# Reading an antibody interface with an HxlR family regulator

The starting design is an antibody Fv that sits across the helices and strands of its target, an HxlR family transcriptional regulator. Every structure and outcome here is a computed prediction, plausible but untested by experiment.

Target sequence: MKRSQVDGSDNKENISDSQEPYFGYTLSIISGKWKLLIIYYLIKYGTVRYNELQRLLGKITYKTLSSTLKEMQNDGLVHREEYPQIPPKVEYSLTEKGQSLWPIIQEMCQWGENNKEK

Starting design: VH: QVQLQQSGPRLVRPSQTLSLTCAISGDSISIDYAGSSWIRQSPSRGLEWLGRTKYTSRWRNDYAVSVKSRITVNPDTSRNQFTLQLNSVTPEDTALYYCARSAPGFEPPPSDFAYWGQGTLVTVSS VL: QSALTQPASVSGSPGQSITISCTGTSSDVGFLIYYSWYQQHPDKAPKVLLYEGKPASSGVSSRFSGSKSGNTASLTISGLQAEDQADYHCSSLAVNQEEVFGGGTKLTVL

Backbone model:
Amino acid sequence: MKRSQVDGSDNKENISDSQEPYFGYTLSIISGKWKLLIIYYLIKYGTVRYNELQRLLGKITYKTLSSTLKEMQNDGLVHREEYPQIPPKVEYSLTEKGQSLWPIIQEMCQWGENNKEK
Amino acid sequence: QVQLQQSGPRLVRPSQTLSLTCAISGDSISIDYAGSSWIRQSPSRGLEWLGRTKYTSRWRNDYAVSVKSRITVNPDTSRNQFTLQLNSVTPEDTALYYCARSAPGFEPPPSDFAYWGQGTLVTVSS
Amino acid sequence: QSALTQPASVSGSPGQSITISCTGTSSDVGFLIYYSWYQQHPDKAPKVLLYEGKPASSGVSSRFSGSKSGNTASLTISGLQAEDQADYHCSSLAVNQEEVFGGGTKLTVL
Repeated sequence: MKRSQVDGSDNKENISDSQEPYFGYTLSIISGKWKLLIIYYLIKYGTVRYNELQRLLGKITYKTLSSTLKEMQNDGLVHREEYPQIPPKVEYSLTEKGQSLWPIIQEMCQWGENNKEK
Repeated sequence: QVQLQQSGPRLVRPSQTLSLTCAISGDSISIDYAGSSWIRQSPSRGLEWLGRTKYTSRWRNDYAVSVKSRITVNPDTSRNQFTLQLNSVTPEDTALYYCARSAPGFEPPPSDFAYWGQGTLVTVSS
Repeated sequence: QSALTQPASVSGSPGQSITISCTGTSSDVGFLIYYSWYQQHPDKAPKVLLYEGKPASSGVSSRFSGSKSGNTASLTISGLQAEDQADYHCSSLAVNQEEVFGGGTKLTVL
């Protein structure tokens, strides 16, 4: 469905009954620099401590990782488990919903492989 | 360096519990993120991963769906070993059983099965 | 059944190069995000050769190389030698944290 010709405002006719509300939803929960990488590492390692996840991602700041994980938790993608220690340790893993994104990531990788320049 | 030594019975009767032990030397079972697994091999099914125990702030277990209702893998940190218990065995559980262990660390992670025990052929028959 | 498919057998003559494939056949293991190759001689435990296409240790001969395209990983053995005659297994992690092995490939050196 083309997005489109309507004005740049929300008065634009909703491309209503057959339009892409589900694509928009999916985009809203996977968008950003880090979310797909976080999913990848949580698939690979299962459960990962916060500090190890930050190290695996490399150049991500504490603030960005914390806000990204909070968004992912609110979207039902990750499970947060806190262990009472001093200082507390926090670990993350994927929910079943988070795991279910894997086939989508696979298709994105396949498209990239098919279209990456020589 | 890291060596895995298996022990346990070679003959088990149907409906009983198969119990095997894997002792680790040259490495600690409690190293973070290092998985300790049981794998079996038979001519008809080839290699079949059964389950794993791994420490990440607590001990966590993952099991193959085919045996999930019958299997337990337990760490024993005081003896630096881990065990397989497979309940309610049938002749279809006859196989060569291996323990295997990943190397420690994240980057670069080696295969989940970097070290293998010597194998224990277990026969399930009356 | 196994979500990884390998040919049952492959053969080659000394000095040739051969390739063994491993293809993910389910969404749980397709694209082979974390995969490995193992060599197993008769009556011995498997020995890891490659993980993610790279040698698992400095003891692995440079004649073994790996590549991946889409949901298929390939193990290539160049300069085939008699001692390469063995079974070769691939494995991959599945999204539910299970490990999956392929059915294995018997390599015969002619």

Numbering is sequential along each chain. H: and L: mark the antibody's heavy and light chains, and target residues have no prefix.

CDR-H1 meets the target's Arg49, while CDR-H2 covers the strand residues Glu81, Tyr83 and Glu91. CDR-H3 rests against Tyr45 and Leu56. The light chain lies along the helices bearing Lys44, Trp102 and Gln106.

## The heavy-chain loops and their light-chain partners

Is H:K54Y + H:R60H a gain or a loss for binding?

Result: A large predicted loss. In CDR-H2, H:Arg60 starts with salt bridges to Glu81 and Glu91, while H:Lys54 only grazes Tyr45. The mutant cannot be placed reliably, so its contacts offer no explanation.

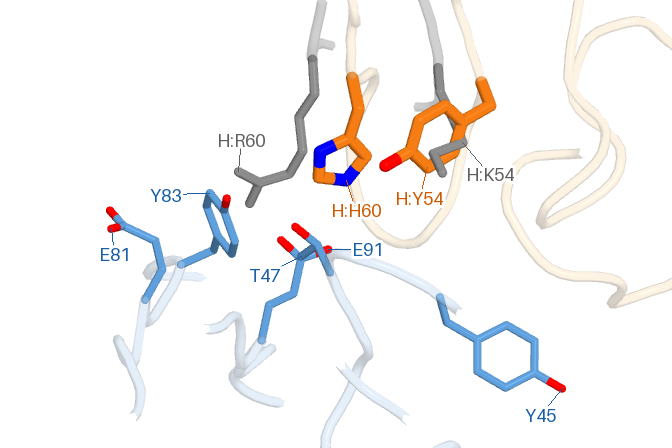
H:K54Y + H:R60H near Tyr45, Glu81 and Glu91, with old side chains gray, new ones orange and target residues blue. Only one of the repeated predictions is pictured each time, with dashes for its possible hydrogen bonds; a bond that most other predictions lack is treated as absent in the text.

How does H:S57W + H:E107Y compare with the starting design?

Result: Predicted affinity is closely matched, so the start stays. H:Trp57 trades serine's side-chain hydrogen bonds for wider packing on Arg49, Tyr83, Lys89 and Glu91. In CDR-H3, H:Tyr107 replaces a marginal contact with hydrogen bonds to Arg49 and Arg55. More contact need not mean a better design.

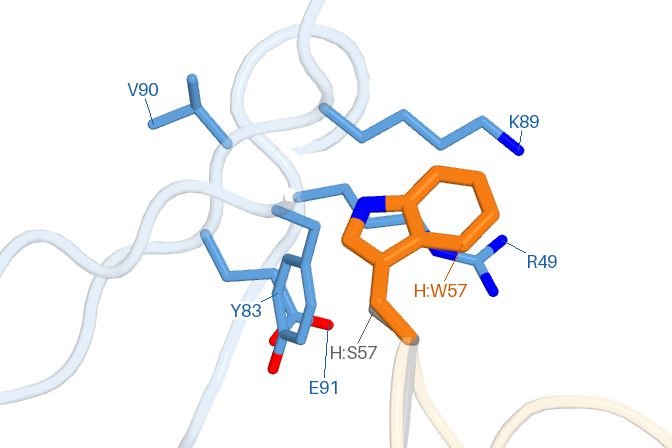
H:S57W beside Arg49, Tyr83, Lys89 and Glu91.

Does H:Y33D + L:D28T gain or lose affinity?

Result: It loses a great deal of predicted affinity. H:Tyr33 in CDR-H1 originally hydrogen-bonds to the Arg49 backbone, and L:Asp28 in CDR-L1 brushes Trp102. No dependable pose emerges, leaving the cause open.

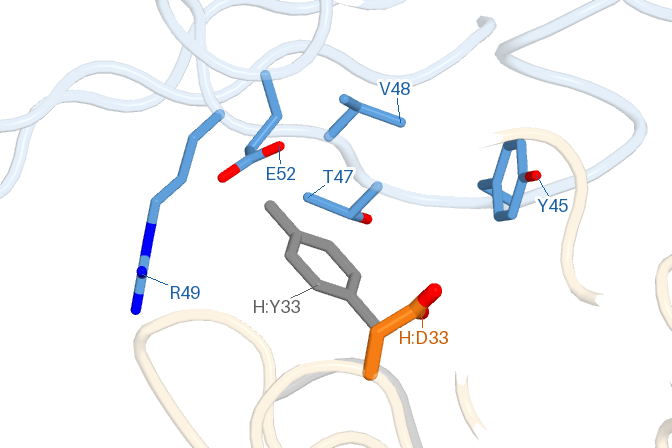
H:Y33D laid onto the earlier pose, near Arg49 and Glu52.

Does H:F106Y + L:Q97Y compromise recognition?

Result: Yes, severely in the prediction. H:Phe106 lies against Tyr45, Glu52, Arg55 and Leu56, and L:Gln97 in CDR-L3 hydrogen-bonds to the Ile43 backbone. Where the tyrosines would sit is uncertain, and neither can be blamed alone.

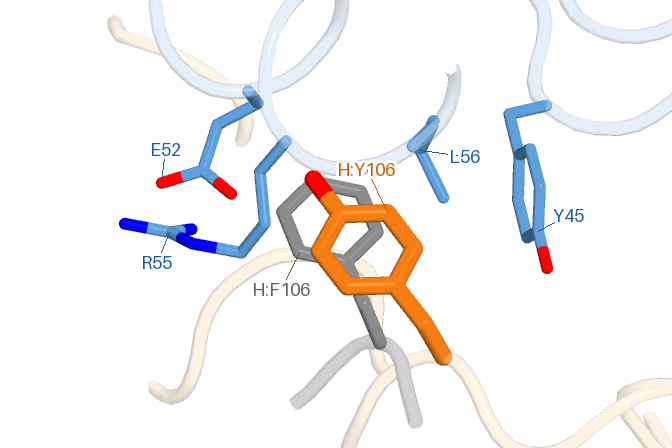
H:F106Y among Tyr45, Glu52, Arg55 and Leu56.

## The Lys44 patch and the target's strands

Does L:Y34F bind less well than the starting design?

Result: No, it is predicted to bind better and becomes the best design so far. Tyrosine at this CDR-L1 position packs against Lys44, whereas phenylalanine also reaches Tyr40 and Trp102. Shedding the hydroxyl probably lets the ring settle into this aromatic patch without burying a polar group.

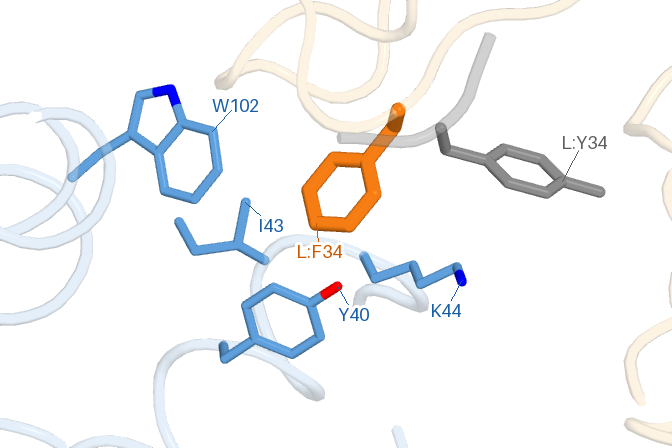
L:Y34F beside Tyr40, Ile43, Lys44 and Trp102.

Would H:R58F + L:F31S outcompete the best design so far?

Result: No, it is expected to lose. H:Phe58 keeps arginine's packing on Tyr83 but lacks its hydrogen bond. L:Phe31 covers Gln106, Glu107 and Gln110, while the small serine hardly reaches Gln106. Either loss could matter.

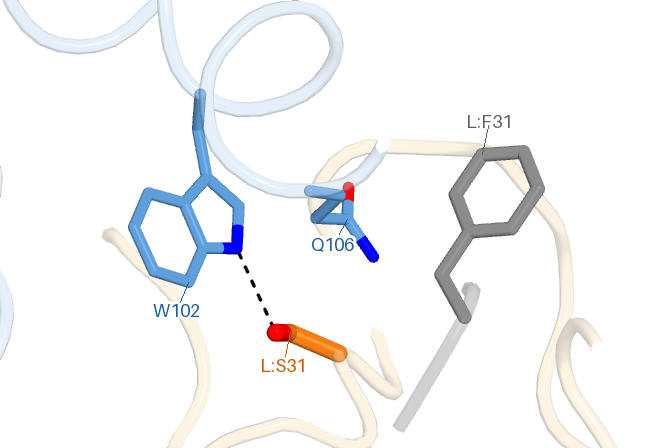
L:F31S near Trp102 and Gln106, with the old binder laid onto the new pose.

Is H:R60W + L:L93D a gain or a loss?

Result: A loss in modelled binding. H:Trp60 stays against Thr47 but gives up arginine's salt bridges. In CDR-L3, aspartate largely loses leucine's contact with Lys44, suggesting that an opposite charge does not automatically substitute for packing.

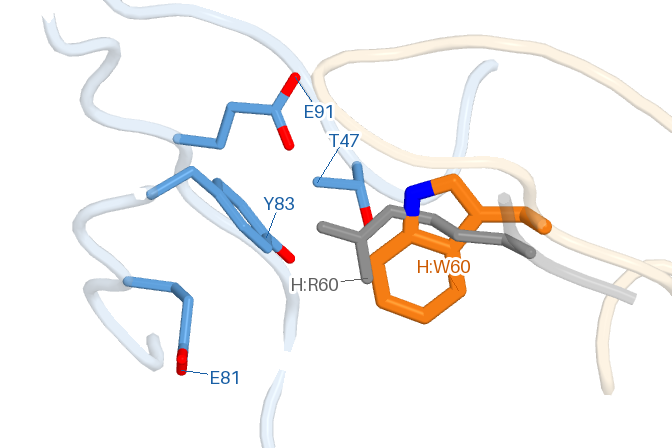
H:R60W near Thr47, Glu81, Tyr83 and Glu91.

How does H:R60H + H:F106L compare with the best design so far?

Result: It comes out ahead in predicted affinity, and both replacements carry forward. H:Leu106 retains packing on Tyr45 and Leu56, and its backbone gains a hydrogen bond to Tyr45. H:His60 keeps only the Thr47 contact, so arginine's salt bridges appear dispensable in this pairing.

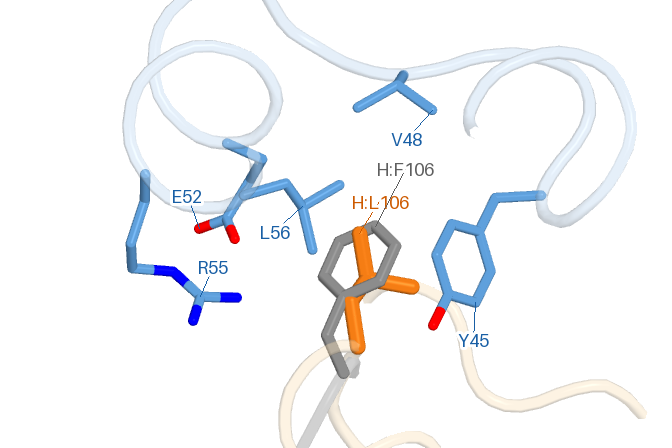
H:F106L beside Tyr45, Glu52 and Leu56.

Does H:S57R gain or lose affinity?

Result: It loses predicted affinity. Arginine drops serine's side-chain hydrogen bond to Glu91 and brings a positive charge close to Arg49. Since an earlier paired mutant tolerates tryptophan here, repulsion seems a likelier cause than bulk.

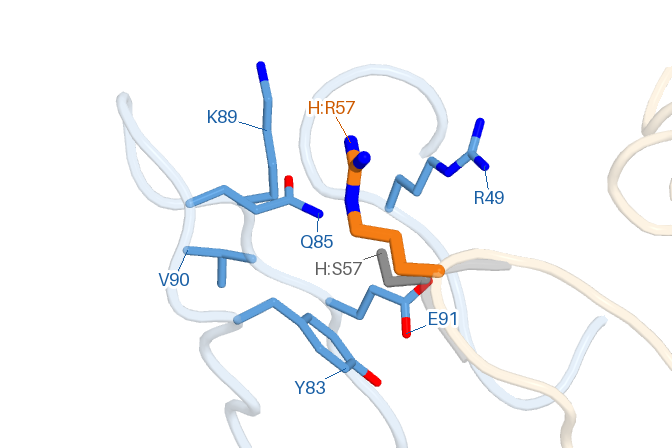
H:S57R near Arg49, Tyr83, Lys89 and Glu91.

## The light-chain rim and the Arg49 loop

Does L:E98Q compromise recognition?

Result: No, predicted recognition is essentially unaffected, and the replacement is not kept at this step. Neither side chain makes lasting contact with the target from this CDR-L3 position, which may explain why removing the charge matters little.

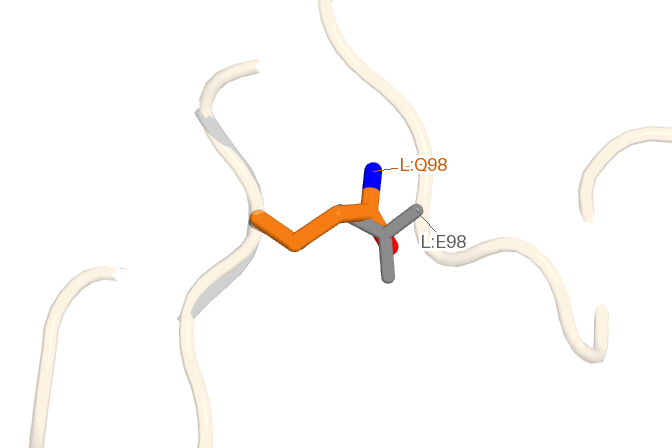
L:E98Q, with no target residue close enough to draw.

Does H:S111Y + L:G30R bind less well than the best design so far?

Result: No, computed binding improves, and both are kept. L:Gly30 offers only a backbone hydrogen bond to Gln106, whereas arginine forms a salt bridge with Glu107. Nearby, the L:Asp28 backbone gains hydrogen bonds to Trp102 and Gln106. In CDR-H3, H:Tyr111 just reaches Lys44, where serine has no stable contact. Their contributions cannot be separated.

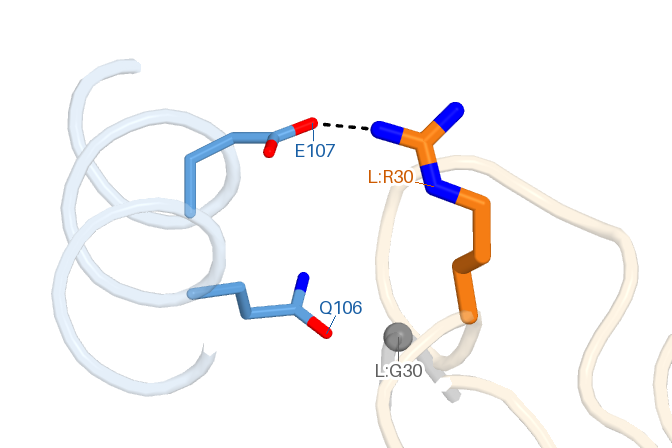
L:G30R beside Gln106 and Glu107.

Would H:T56L + L:E98Q outcompete the best design so far?

Result: Yes, it is predicted to, and both carry forward. H:Thr56 hydrogen-bonds with Arg49 and Glu91, while leucine packs across Thr47, Val48, Arg49 and Glu91. L:Gln98 remains off the target and is neutral when tried alone, so leucine's nonpolar fit against this loop probably supplies the gain.

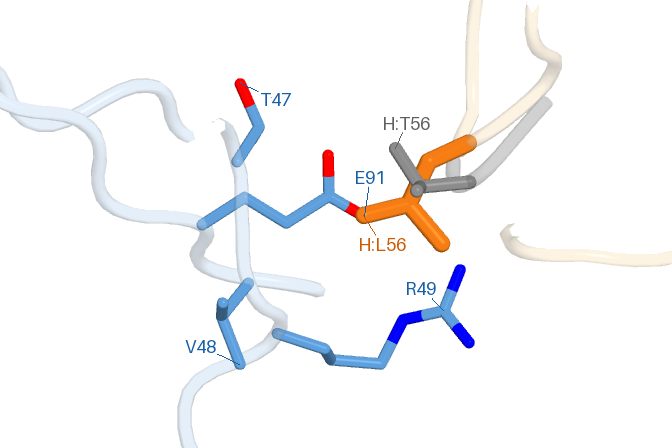
H:T56L among Thr47, Val48, Arg49 and Glu91.

## The helical faces

Is L:F34L + L:Q97Y a gain or a loss?

Result: A predicted loss for binding. L:Leu34 holds Lys44 but loses the ring's contacts with Tyr40, Ile43 and Trp102. L:Tyr97 shifts glutamine's hydrogen bond from the Ile43 backbone to that of Leu42 and adds packing. The emptier aromatic patch is a plausible cause, though not an isolated one.

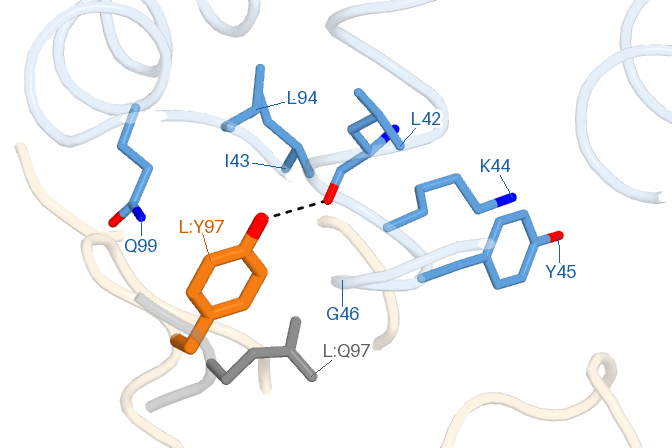
L:Q97Y near Leu42, Ile43, Gly46 and Gln99.

How does H:L106P + L:F31L compare with the best design so far?

Result: Its modelled affinity falls short. H:Pro106 preserves the Tyr45 contacts but no longer reaches the target's Leu56. L:Leu31 retains packing on Gln106 and Gln110 but loses Cys109 and Glu113. Both smaller side chains cover less helix, which may account for the drop.

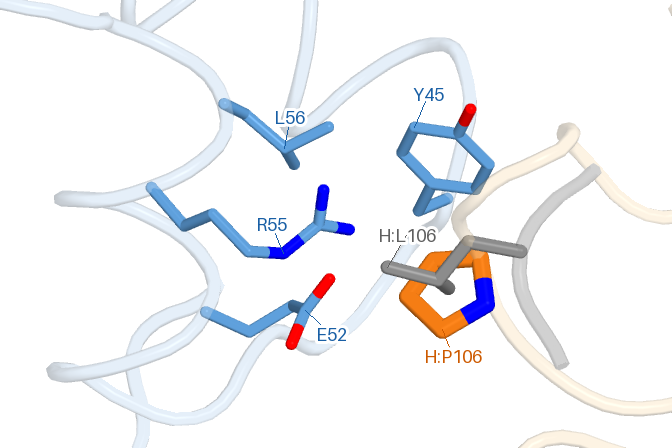
H:L106P beside Tyr45, Glu52 and Leu56.

## CDR-H2 along the loop and strands

Does H:L56R + L:F31L gain or lose affinity?

Result: It loses heavily in predicted affinity. H:Arg56 forms salt bridges with Glu52 and Glu91, but leaves Val48 and approaches the like-charged Arg49, whose backbone loses its hydrogen bond from H:Tyr33. L:Leu31 sheds the same contacts as before, so the steeper fall suggests a cost from arginine.

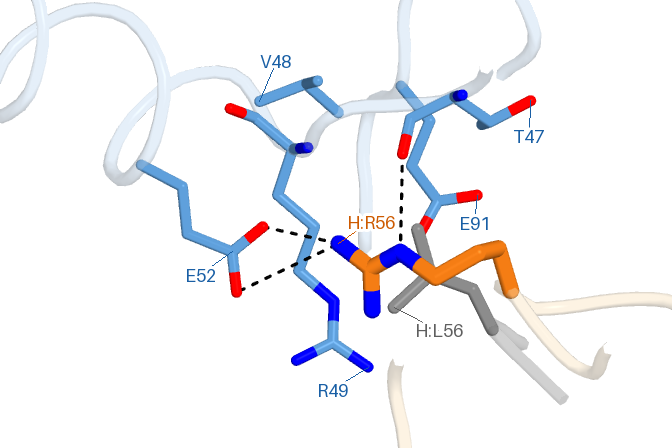
H:L56R near Val48, Arg49, Glu52 and Glu91.

Does H:H60R + H:A103S compromise recognition?

Result: No, predicted recognition is about the same, and neither is kept. Arginine adds salt bridges with Glu81 and Glu91 to histidine's Thr47 contact, while position 103 in CDR-H3 has no persistent contact either way. The cost of stripping water from the charges may offset those bridges.

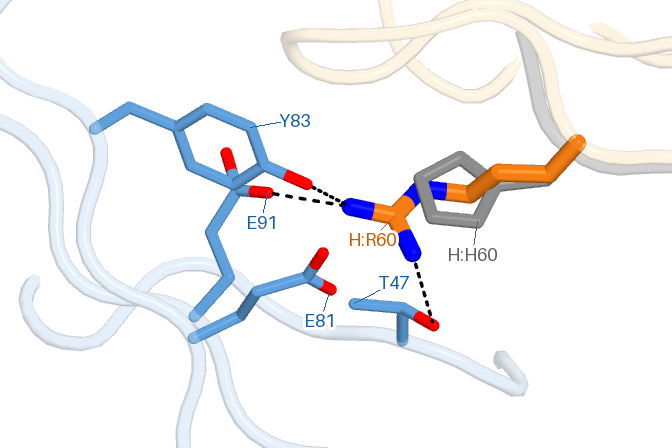
H:H60R beside Thr47, Glu81, Tyr83 and Glu91.

Does H:S57G + H:Y111F bind less well than the best design so far?

Result: Yes, it is expected to. H:Gly57 loses serine's Tyr83 packing and Glu91 hydrogen bond, bonding through its backbone to Gln85 instead. H:Phe111 rests on Lys44 as tyrosine does. The contacts point toward glycine, but neither replacement is tested alone.

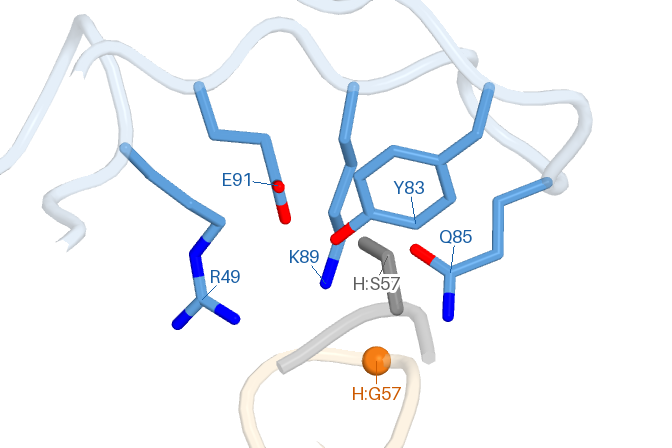
H:S57G near Tyr83, Gln85 and Glu91.

## The whole interface

The best design overall ranks far above the start in the predictions. It carries H:T56L + H:R60H + H:F106L + H:S111Y + L:G30R + L:Y34F + L:E98Q.

Final design: VH: QVQLQQSGPRLVRPSQTLSLTCAISGDSISIDYAGSSWIRQSPSRGLEWLGRTKYLSRWHNDYAVSVKSRITVNPDTSRNQFTLQLNSVTPEDTALYYCARSAPGLEPPPYDFAYWGQGTLVTVSS VL: QSALTQPASVSGSPGQSITISCTGTSSDVRFLIFYSWYQQHPDKAPKVLLYEGKPASSGVSSRFSGSKSGNTASLTISGLQAEDQADYHCSSLAVNQQEVFGGGTKLTVL

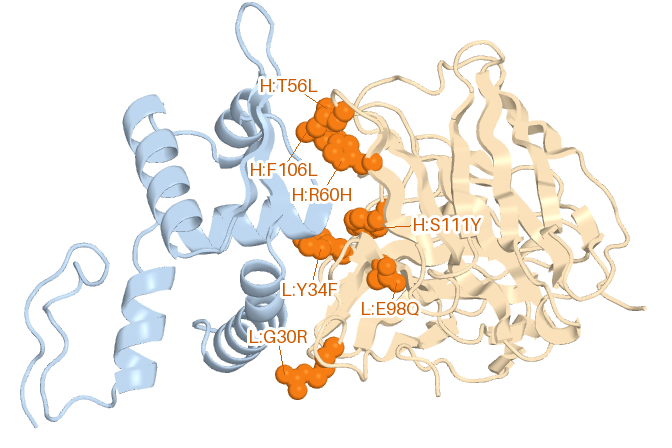
The final complex, with the target pale blue, the binder pale orange and side chains that differ from the start as orange spheres.

The predictions favor well-fitted nonpolar side chains, most clearly L:Phe34 against Tyr40, Lys44 and Trp102, and H:Leu56 across the Arg49 loop. With evidence only from paired replacements, they also favor a ring at L:31 along the Gln106 helix, leucine at H:106 against Tyr45, tyrosine at H:111 by Lys44, and arginine at L:30 facing Glu107. The favored designs keep the hydrogen bonds of H:Tyr33, H:Ser57, H:Arg58 and L:Gln97.

The predictions disfavor shrinking the rings at L:31 and L:34, again in paired mutants, and placing positive charge at H:56 or H:57 beside Arg49. Extra salt bridges to Glu81 or Glu91 bring no dependable predicted benefit.